Designing a minibinder against TrmO

A phenylalanine ends the target chain, closing an aromatic-rich tail that forms one side of the binding site. The target was the tRNA (N6-threonylcarbamoyladenosine(37)-N6)-methyltransferase TrmO from Spirochaetota, possibly a single domain of it, and the binder was a helical protein of 63 residues. All structures and outcomes here were computed, and none was tested by experiment.

Target: MEDLRMKTEFMEIGHIRTDGEYRIEVIPRLRDGLAGLEDFGHVVVLWFANKTSQIAVDQWMFDSPYRSCTHQLGIFATRGPIRPNAICSSVVKLLSVDREKGTVTIDWIDADADTPVLDIKPYHPSMDRIREVAMPSWCSHWPLWAEDSGTFDWENEFRF

Starting binder: MTQKEKLKELGIPDKRLVKRVMWLFFFFDRTDSPEDKEKIKEIVISALAKYGVSPDEVDKLLF

Here is the predicted structure of the unmutated complex.
Amino acid sequence: MEDLRMKTEFMEIGHIRTDGEYRIEVIPRLRDGLAGLEDFGHVVVLWFANKTSQIAVDQWMFDSPYRSCTHQLGIFATRGPIRPNAICSSVVKLLSVDREKGTVTIDWIDADADTPVLDIKPYHPSMDRIREVAMPSWCSHWPLWAEDSGTFDWENEFRF
Amino acid sequence: MTQKEKLKELGIPDKRLVKRVMWLFFFFDRTDSPEDKEKIKEIVISALAKYGVSPDEVDKLLF
Repeated sequence: MEDLRMKTEFMEIGHIRTDGEYRIEVIPRLRDGLAGLEDFGHVVVLWFANKTSQIAVDQWMFDSPYRSCTHQLGIFATRGPIRPNAICSSVVKLLSVDREKGTVTIDWIDADADTPVLDIKPYHPSMDRIREVAMPSWCSHWPLWAEDSGTFDWENEFRF
Repeated sequence: MTQKEKLKELGIPDKRLVKRVMWLFFFFDRTDSPEDKEKIKEIVISALAKYGVSPDEVDKLLF
């Protein structure tokens, strides 16, 4: 059986810009899809870490890099940036939408200029907020709110 | 000094970036290919550039 049936293609809907305000520039034919997005306070951005996608990895299970985790983890039990498909998800504050220019201005995103964007979704508490969150004991002390991740001592969570 | 201690001394204010950089360090150590190690180094250089971290400083973080 050929490997072609194991692949799915995605269209890039836009790219990250960082020369000034952080923003997503959406391709012209999709700009109408931005209608109504401006009324939301936050968005989920799905982007492709194209620089890391070329890095070869032999094993997707490894001894955990986290100091509190004493066993092996598979890549899918992590949010590590080097993965089989380098699809990244960021919840960011929406600052403005210019539908005529196709510009979605956001507060920050951890992606370089010209990084491909695959999708934008509004943040919905009805879909994105979970009241009862079960977590392994080794990360149950991590911040419960995304806003707190920017000040948490992440260096100390790694064993090296 | 450890990689975490070296990175902490740089005083990077947004710790979400720090988390990503620590993951990149992890894979740098596990990658056998010199070409792939260089790619990871360039990603770290790009990520830390806006905080005034030089390529030589990144090299010291990785080695």

Each variant was built on and compared with the template, the best design so far. Mutated residues always belong to the binder.

The first mutation was Lys4Met, in helix 1. The lysine lay against target Glu155 and Phe160 and hydrogen-bonded to the Phe158 backbone, close to the like charge of Arg67. The modelled interface held steady, and the template stayed. Methionine kept Glu155 and made a backbone hydrogen bond with Phe160, so the lost interactions may have been offset by that bond and by less repulsion.

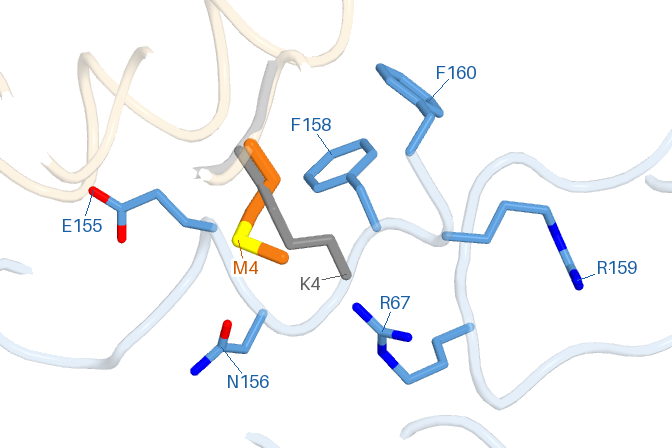
Lys4Met near target Arg67, Glu155 and Phe160, with the old side chain gray, the new one orange and target residues blue. Dashes in these pictures mark polar contacts in a single prediction; the discussion ignores those that don't recur across predictions.

Met22Trp enlarged a helix 2 residue that rested on target Phe158 and Phe160. The modelled interface deteriorated. Tryptophan touched the same rings, so the contacts do not explain the loss, though a flexible side chain may fit them more easily.

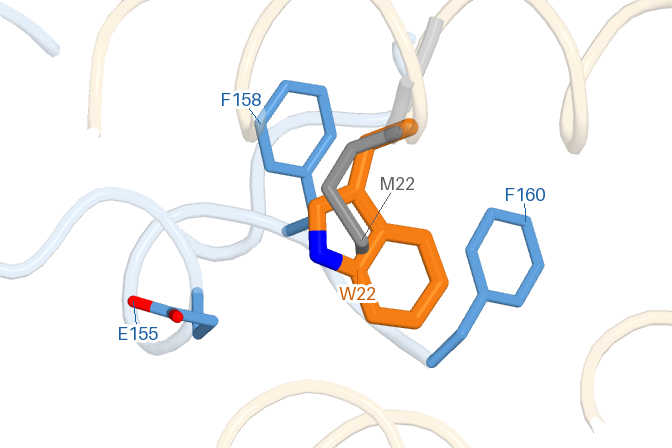
Met22Trp beside target Phe158 and Phe160.

Lys15Leu, Phe27His and Thr31His came together. Lys15 lay along target residues Gly150 to Phe152 and formed a salt bridge with Glu155; Phe27 touched target Phe62 and Ile82, while Thr31 had no lasting partner. The modelled interface deteriorated sharply, leaving no reliable pose. Removing a charge pair and weakening a hydrophobic contact could both have contributed.

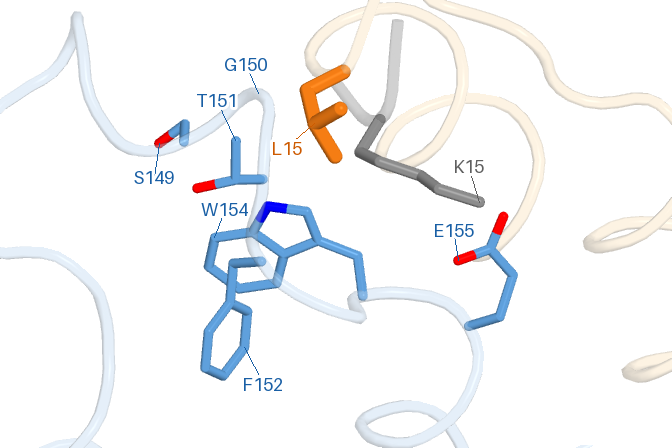
Lys15Leu near target Gly150, Phe152 and Glu155.

Another variant combined Gln3Leu, Met22Ile and Trp23Asn. Gln3 grazed target Phe160, and Met22 met the tail's phenylalanines. Trp23 nestled among target Phe62, Pro65, Tyr66, Thr78, Gly80, Pro81 and Phe158, hydrogen-bonding to Tyr66. A large deterioration of the modelled interface followed, and the binder could not be placed with confidence. Asparagine could hardly fill that pocket, although its effect was not isolated.

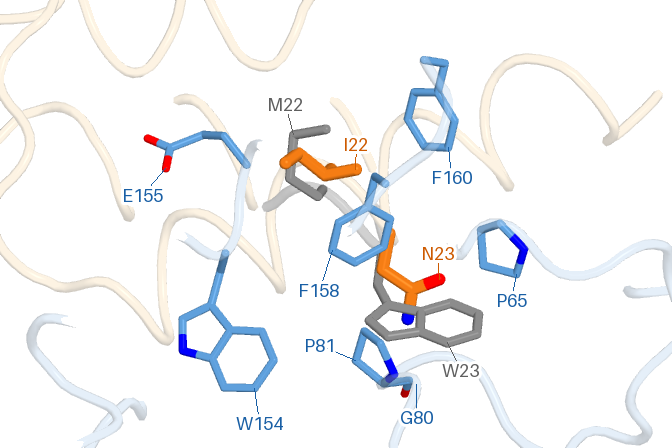
Trp23Asn and Met22Ile, laid onto the template's pose, near target Pro65, Pro81 and Phe158.

Lys50Arg altered a loop residue that hydrogen-bonded to target Tyr22. The modelled interface was essentially unchanged, and the mutation was not kept. Arginine preserved the bond and also leaned on the tyrosine, suggesting that either donor would serve.

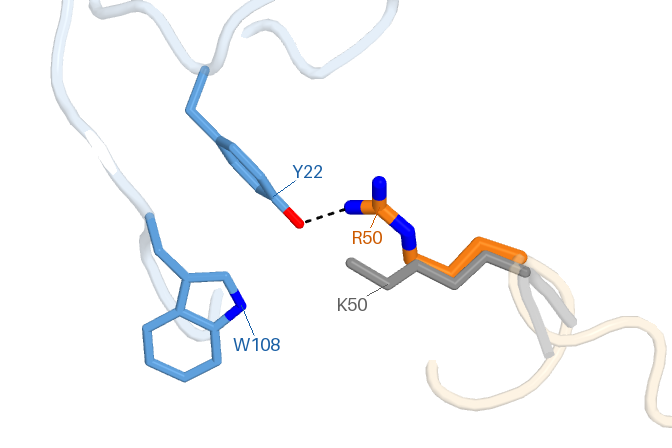
Lys50Arg beside target Tyr22 and Trp108.

Lys19Arg made the same exchange in helix 2, where the lysine touched target Trp154 and Phe158. The modelled interface improved, and this variant became the template. Arginine retained only Trp154. Its flat, charged guanidinium group may suit the indole ring, but the contacts alone do not account for the gain.

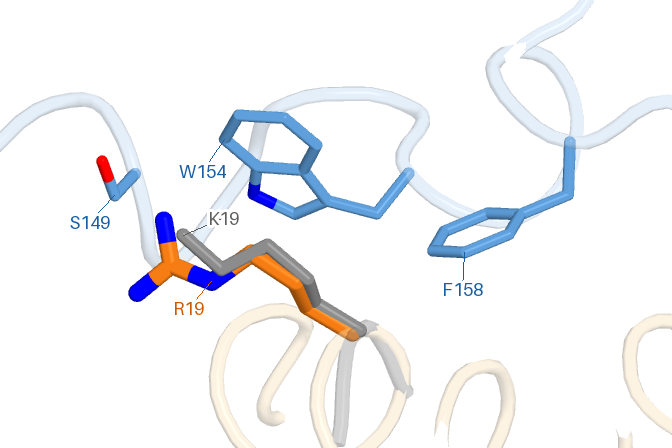
Lys19Arg beside target Trp154 and Phe158.

Met22Arg put a charge on the residue lying against target Phe158 and Phe160. Here the modelled interface deteriorated. Arginine kept both partners and hydrogen-bonded to the Phe160 backbone, but binder Phe25, Phe26 and Arg30 lost their respective contacts with target Phe160, Pro65 and Phe62. Like tryptophan, it may have been too large for this spot.

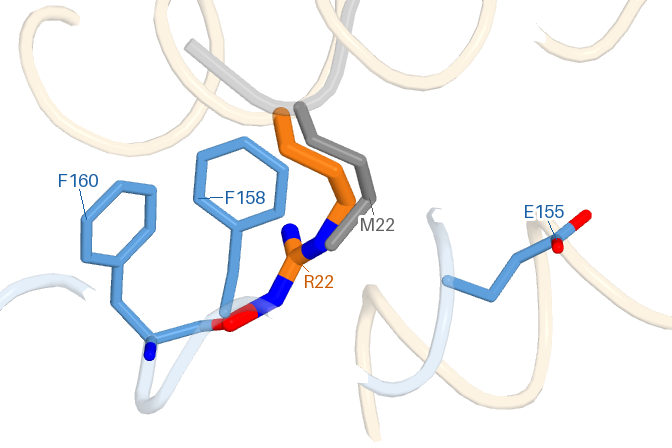
Met22Arg beside target Phe158 and Phe160.

Arg30Gly removed a side chain that touched target Phe62 from the end of helix 2. This made little difference to the modelled interface, and the template stood. Glycine had no steady contact, implying that the arginine had contributed little.

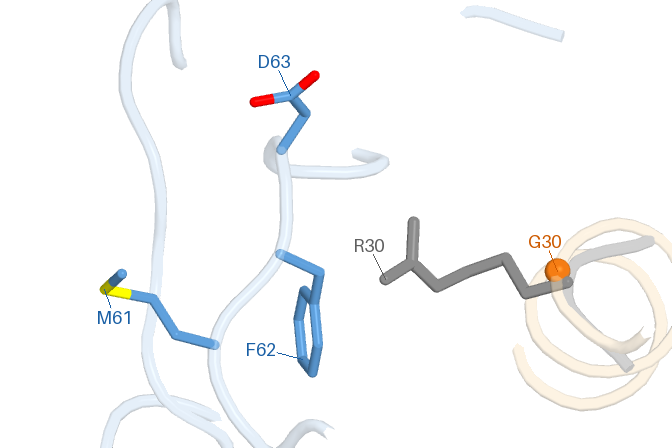
Arg30Gly near target Met61, Phe62 and Asp63.

Leu7Asn, Ile43Thr and Lys50Phe were tried as a set. Leu7 brushed target Glu155, Ile43 in helix 3 sat against target Lys51 and Thr52, and Lys50 bonded to target Tyr22. The modelled interface deteriorated. Asn7 gained a hydrogen bond to Glu155, but Thr43 reached only Thr52 and Phe50 found no partner. Binder Lys4 and Lys8 also lost polar links to the tail. The losses probably outweighed the gains, with no single mutation identifiable as the cause.

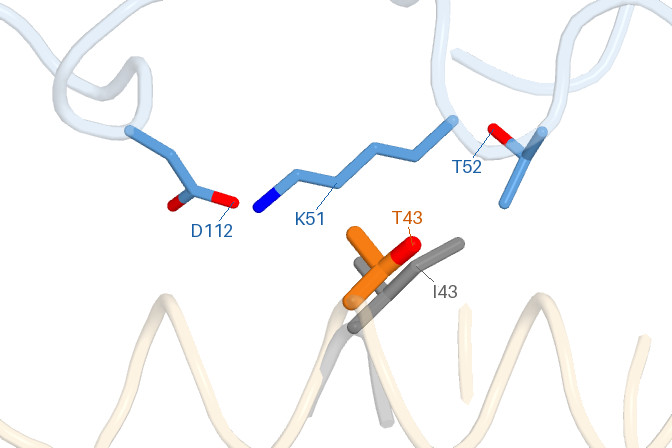
Ile43Thr near target Lys51 and Thr52.

Arg16Gln shortened and neutralized a helix 2 residue that spanned target Trp108, Ser149 and Gly150. The result was a deterioration of the modelled interface. Glutamine touched only Trp108, and binder Lys15 no longer lay against Glu155. Arginine's reach, and perhaps its charge in this acidic region, appeared to matter.

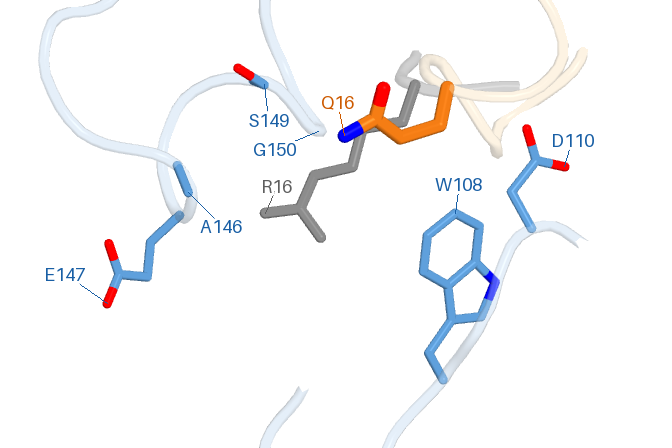
Arg16Gln near target Trp108, Ser149 and Gly150.

Phe26Gln replaced a helix 2 ring set among target Phe62, Pro65 and Phe160. The modelled interface deteriorated. Glutamine hydrogen-bonded to the target's Asp63 backbone but lost Phe62, and binder Met22 lost Phe160. A polar bond was apparently poor compensation for nonpolar packing.

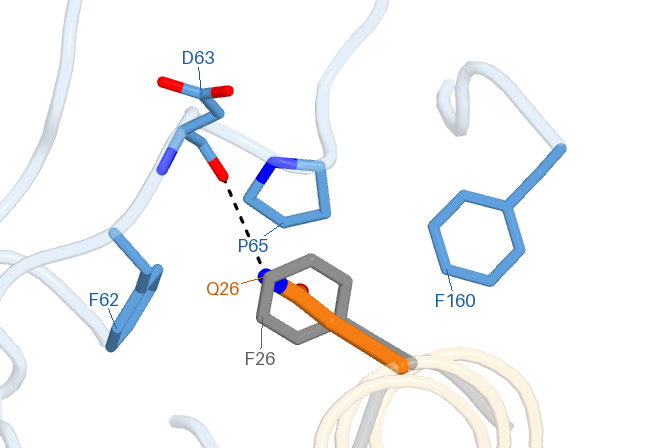
Phe26Gln among target Phe62, Asp63, Pro65 and Phe160.

Phe26Glu exchanged that same ring, with the same neighbours, for an acid. With it the modelled interface also deteriorated. Glutamate kept Phe62 and Phe160 but lost Pro65, and again binder Met22 came away from Phe160. Both polar substitutions pointed to a preference for a hydrophobic side chain.

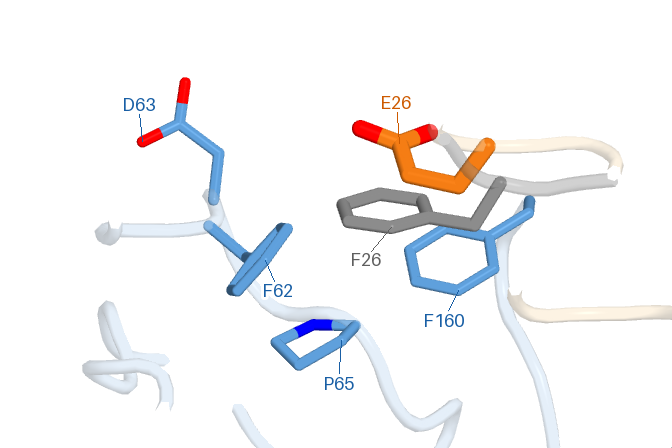
Phe26Glu among target Phe62, Asp63, Pro65 and Phe160.

Arg16Glu, Phe27Gln and Asp36Glu formed the next variant. Arg16 spanned target Trp108, Ser149 and Gly150, and Phe27 rested on target Ile82. Asp36, in helix 3, touched target Ile55 and hydrogen-bonded to the Ala56 backbone. The modelled interface deteriorated severely, and no dependable pose emerged. Charge reversal at position 16 was a plausible contributor given the glutamine result, but the other mutations could also have mattered.

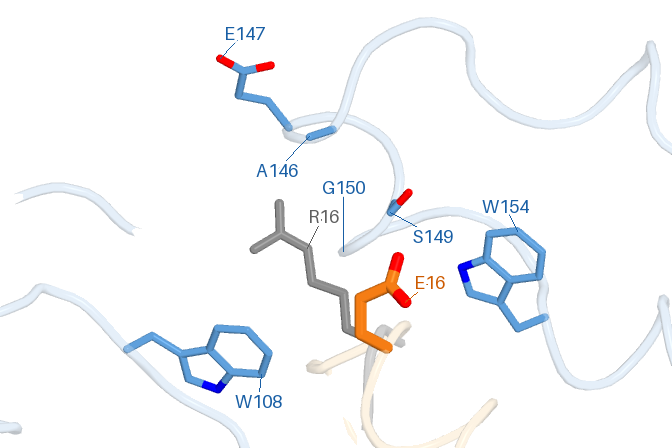
Arg16Glu, laid onto the template's pose, near target Trp108, Glu147 and Ser149.

Lys4Arg returned to the lysine that touched target Glu155 and Phe160 and bonded to the Phe158 backbone. The modelled interface improved, and the mutation joined Lys19Arg in the template. Arginine kept those contacts and added backbone hydrogen bonds with target Arg159 and Phe160. Its extra donors, which methionine lacked altogether, probably gripped the tail well enough to outweigh the nearby charge of Arg67.

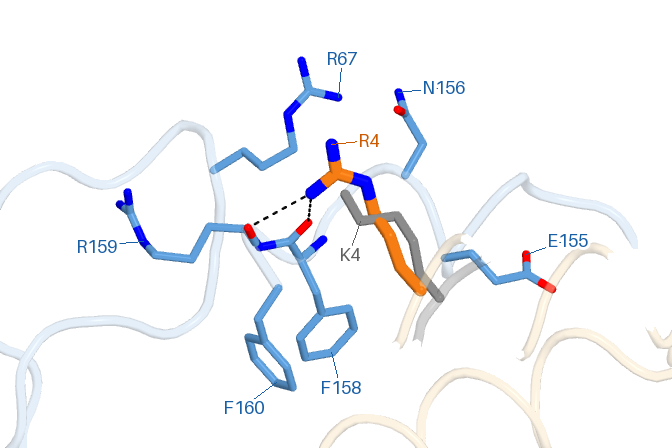
Lys4Arg near target Arg67, Phe158, Arg159 and Phe160.

Thr2Leu, Leu7Met and Asp29Asn were introduced together. Thr2 only skimmed target Phe160, Leu7 lay on target Glu155, and Asp29 had no steady contact. The modelled interface improved, so all three were carried forward. Leu2 settled on Phe160, Met7 kept Glu155, and Asn29 just reached Phe160, which binder Phe25 also touched. Fuller enclosure of the terminal ring may explain the gain, as may removing an acid near the chain's end, but the credit cannot be divided.

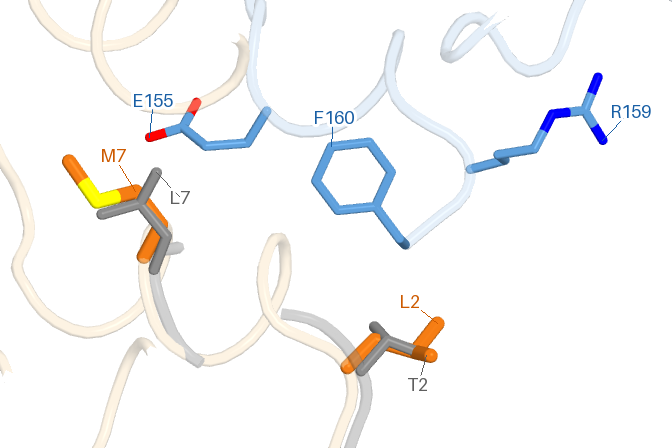
Thr2Leu and Leu7Met near target Glu155 and Phe160.

Leu2Phe, Arg16Ala and Trp23Tyr followed. Leu2 touched target Phe160, Arg16 spanned target Trp108, Ser149 and Gly150, and Trp23 occupied its pocket beside target Tyr66. The modelled interface deteriorated. Phe2 kept Phe160, and Tyr23 kept the bond to Tyr66 but lost Phe62, Pro65 and Thr78. Ala16 touched Trp108 and Asp110, while binder Lys15 lost its hold on Gly150 to Phe152. Either smaller side chain could have been responsible.

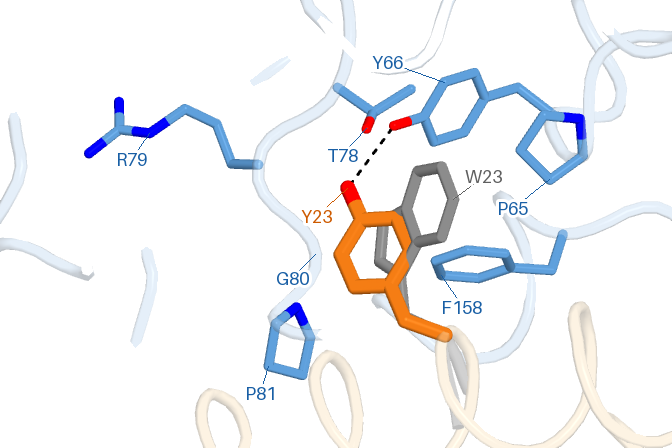
Trp23Tyr near target Pro65, Tyr66, Pro81 and Phe158.

Leu2Gln made the residue lying on target Phe160 polar. The modelled interface stayed about level, and leucine was retained. Glutamine still touched the ring and hydrogen-bonded to the target's Arg159 backbone, suggesting that this position did not require a hydrophobic residue.

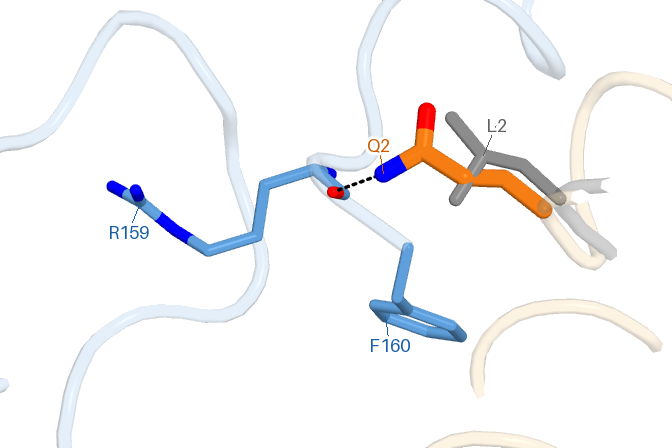
Leu2Gln beside target Arg159 and Phe160.

The best design overall carried Thr2Leu, Lys4Arg, Leu7Met, Lys19Arg and Asp29Asn. Its modelled interface was greatly improved over the start and was predicted with confidence.

Final binder: MLQREKMKELGIPDKRLVRRVMWLFFFFNRTDSPEDKEKIKEIVISALAKYGVSPDEVDKLLF

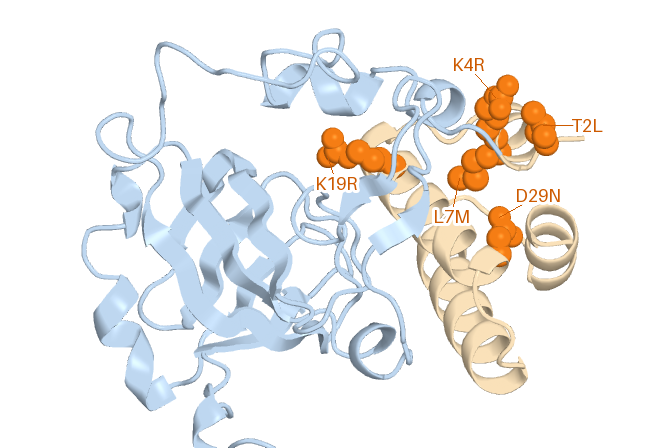
The final complex, with the target pale blue, the binder pale orange and side chains that differ from the start as orange spheres.

The predictions favor a nonpolar core on helix 2: methionine at binder position 22 against target Phe158 and Phe160, and phenylalanine at 26 among target Phe62, Pro65 and Phe160. Trp23 in its pocket, Phe27 on target Ile82 and Lys15 paired with target Glu155 also seem worth keeping, although they were changed only in combinations. Around this core, the predictions favor arginine at 4 to hydrogen-bond with the tail's backbone, at 16 to span target Trp108 to Gly150, and at 19 against target Trp154. Positions 2, 30 and 50 tolerated the single substitutions tried. The changes to avoid, by these models, are bulkier residues at 22, polar or acidic ones at 26 and shorter ones at 16, even when the replacement offers a new contact.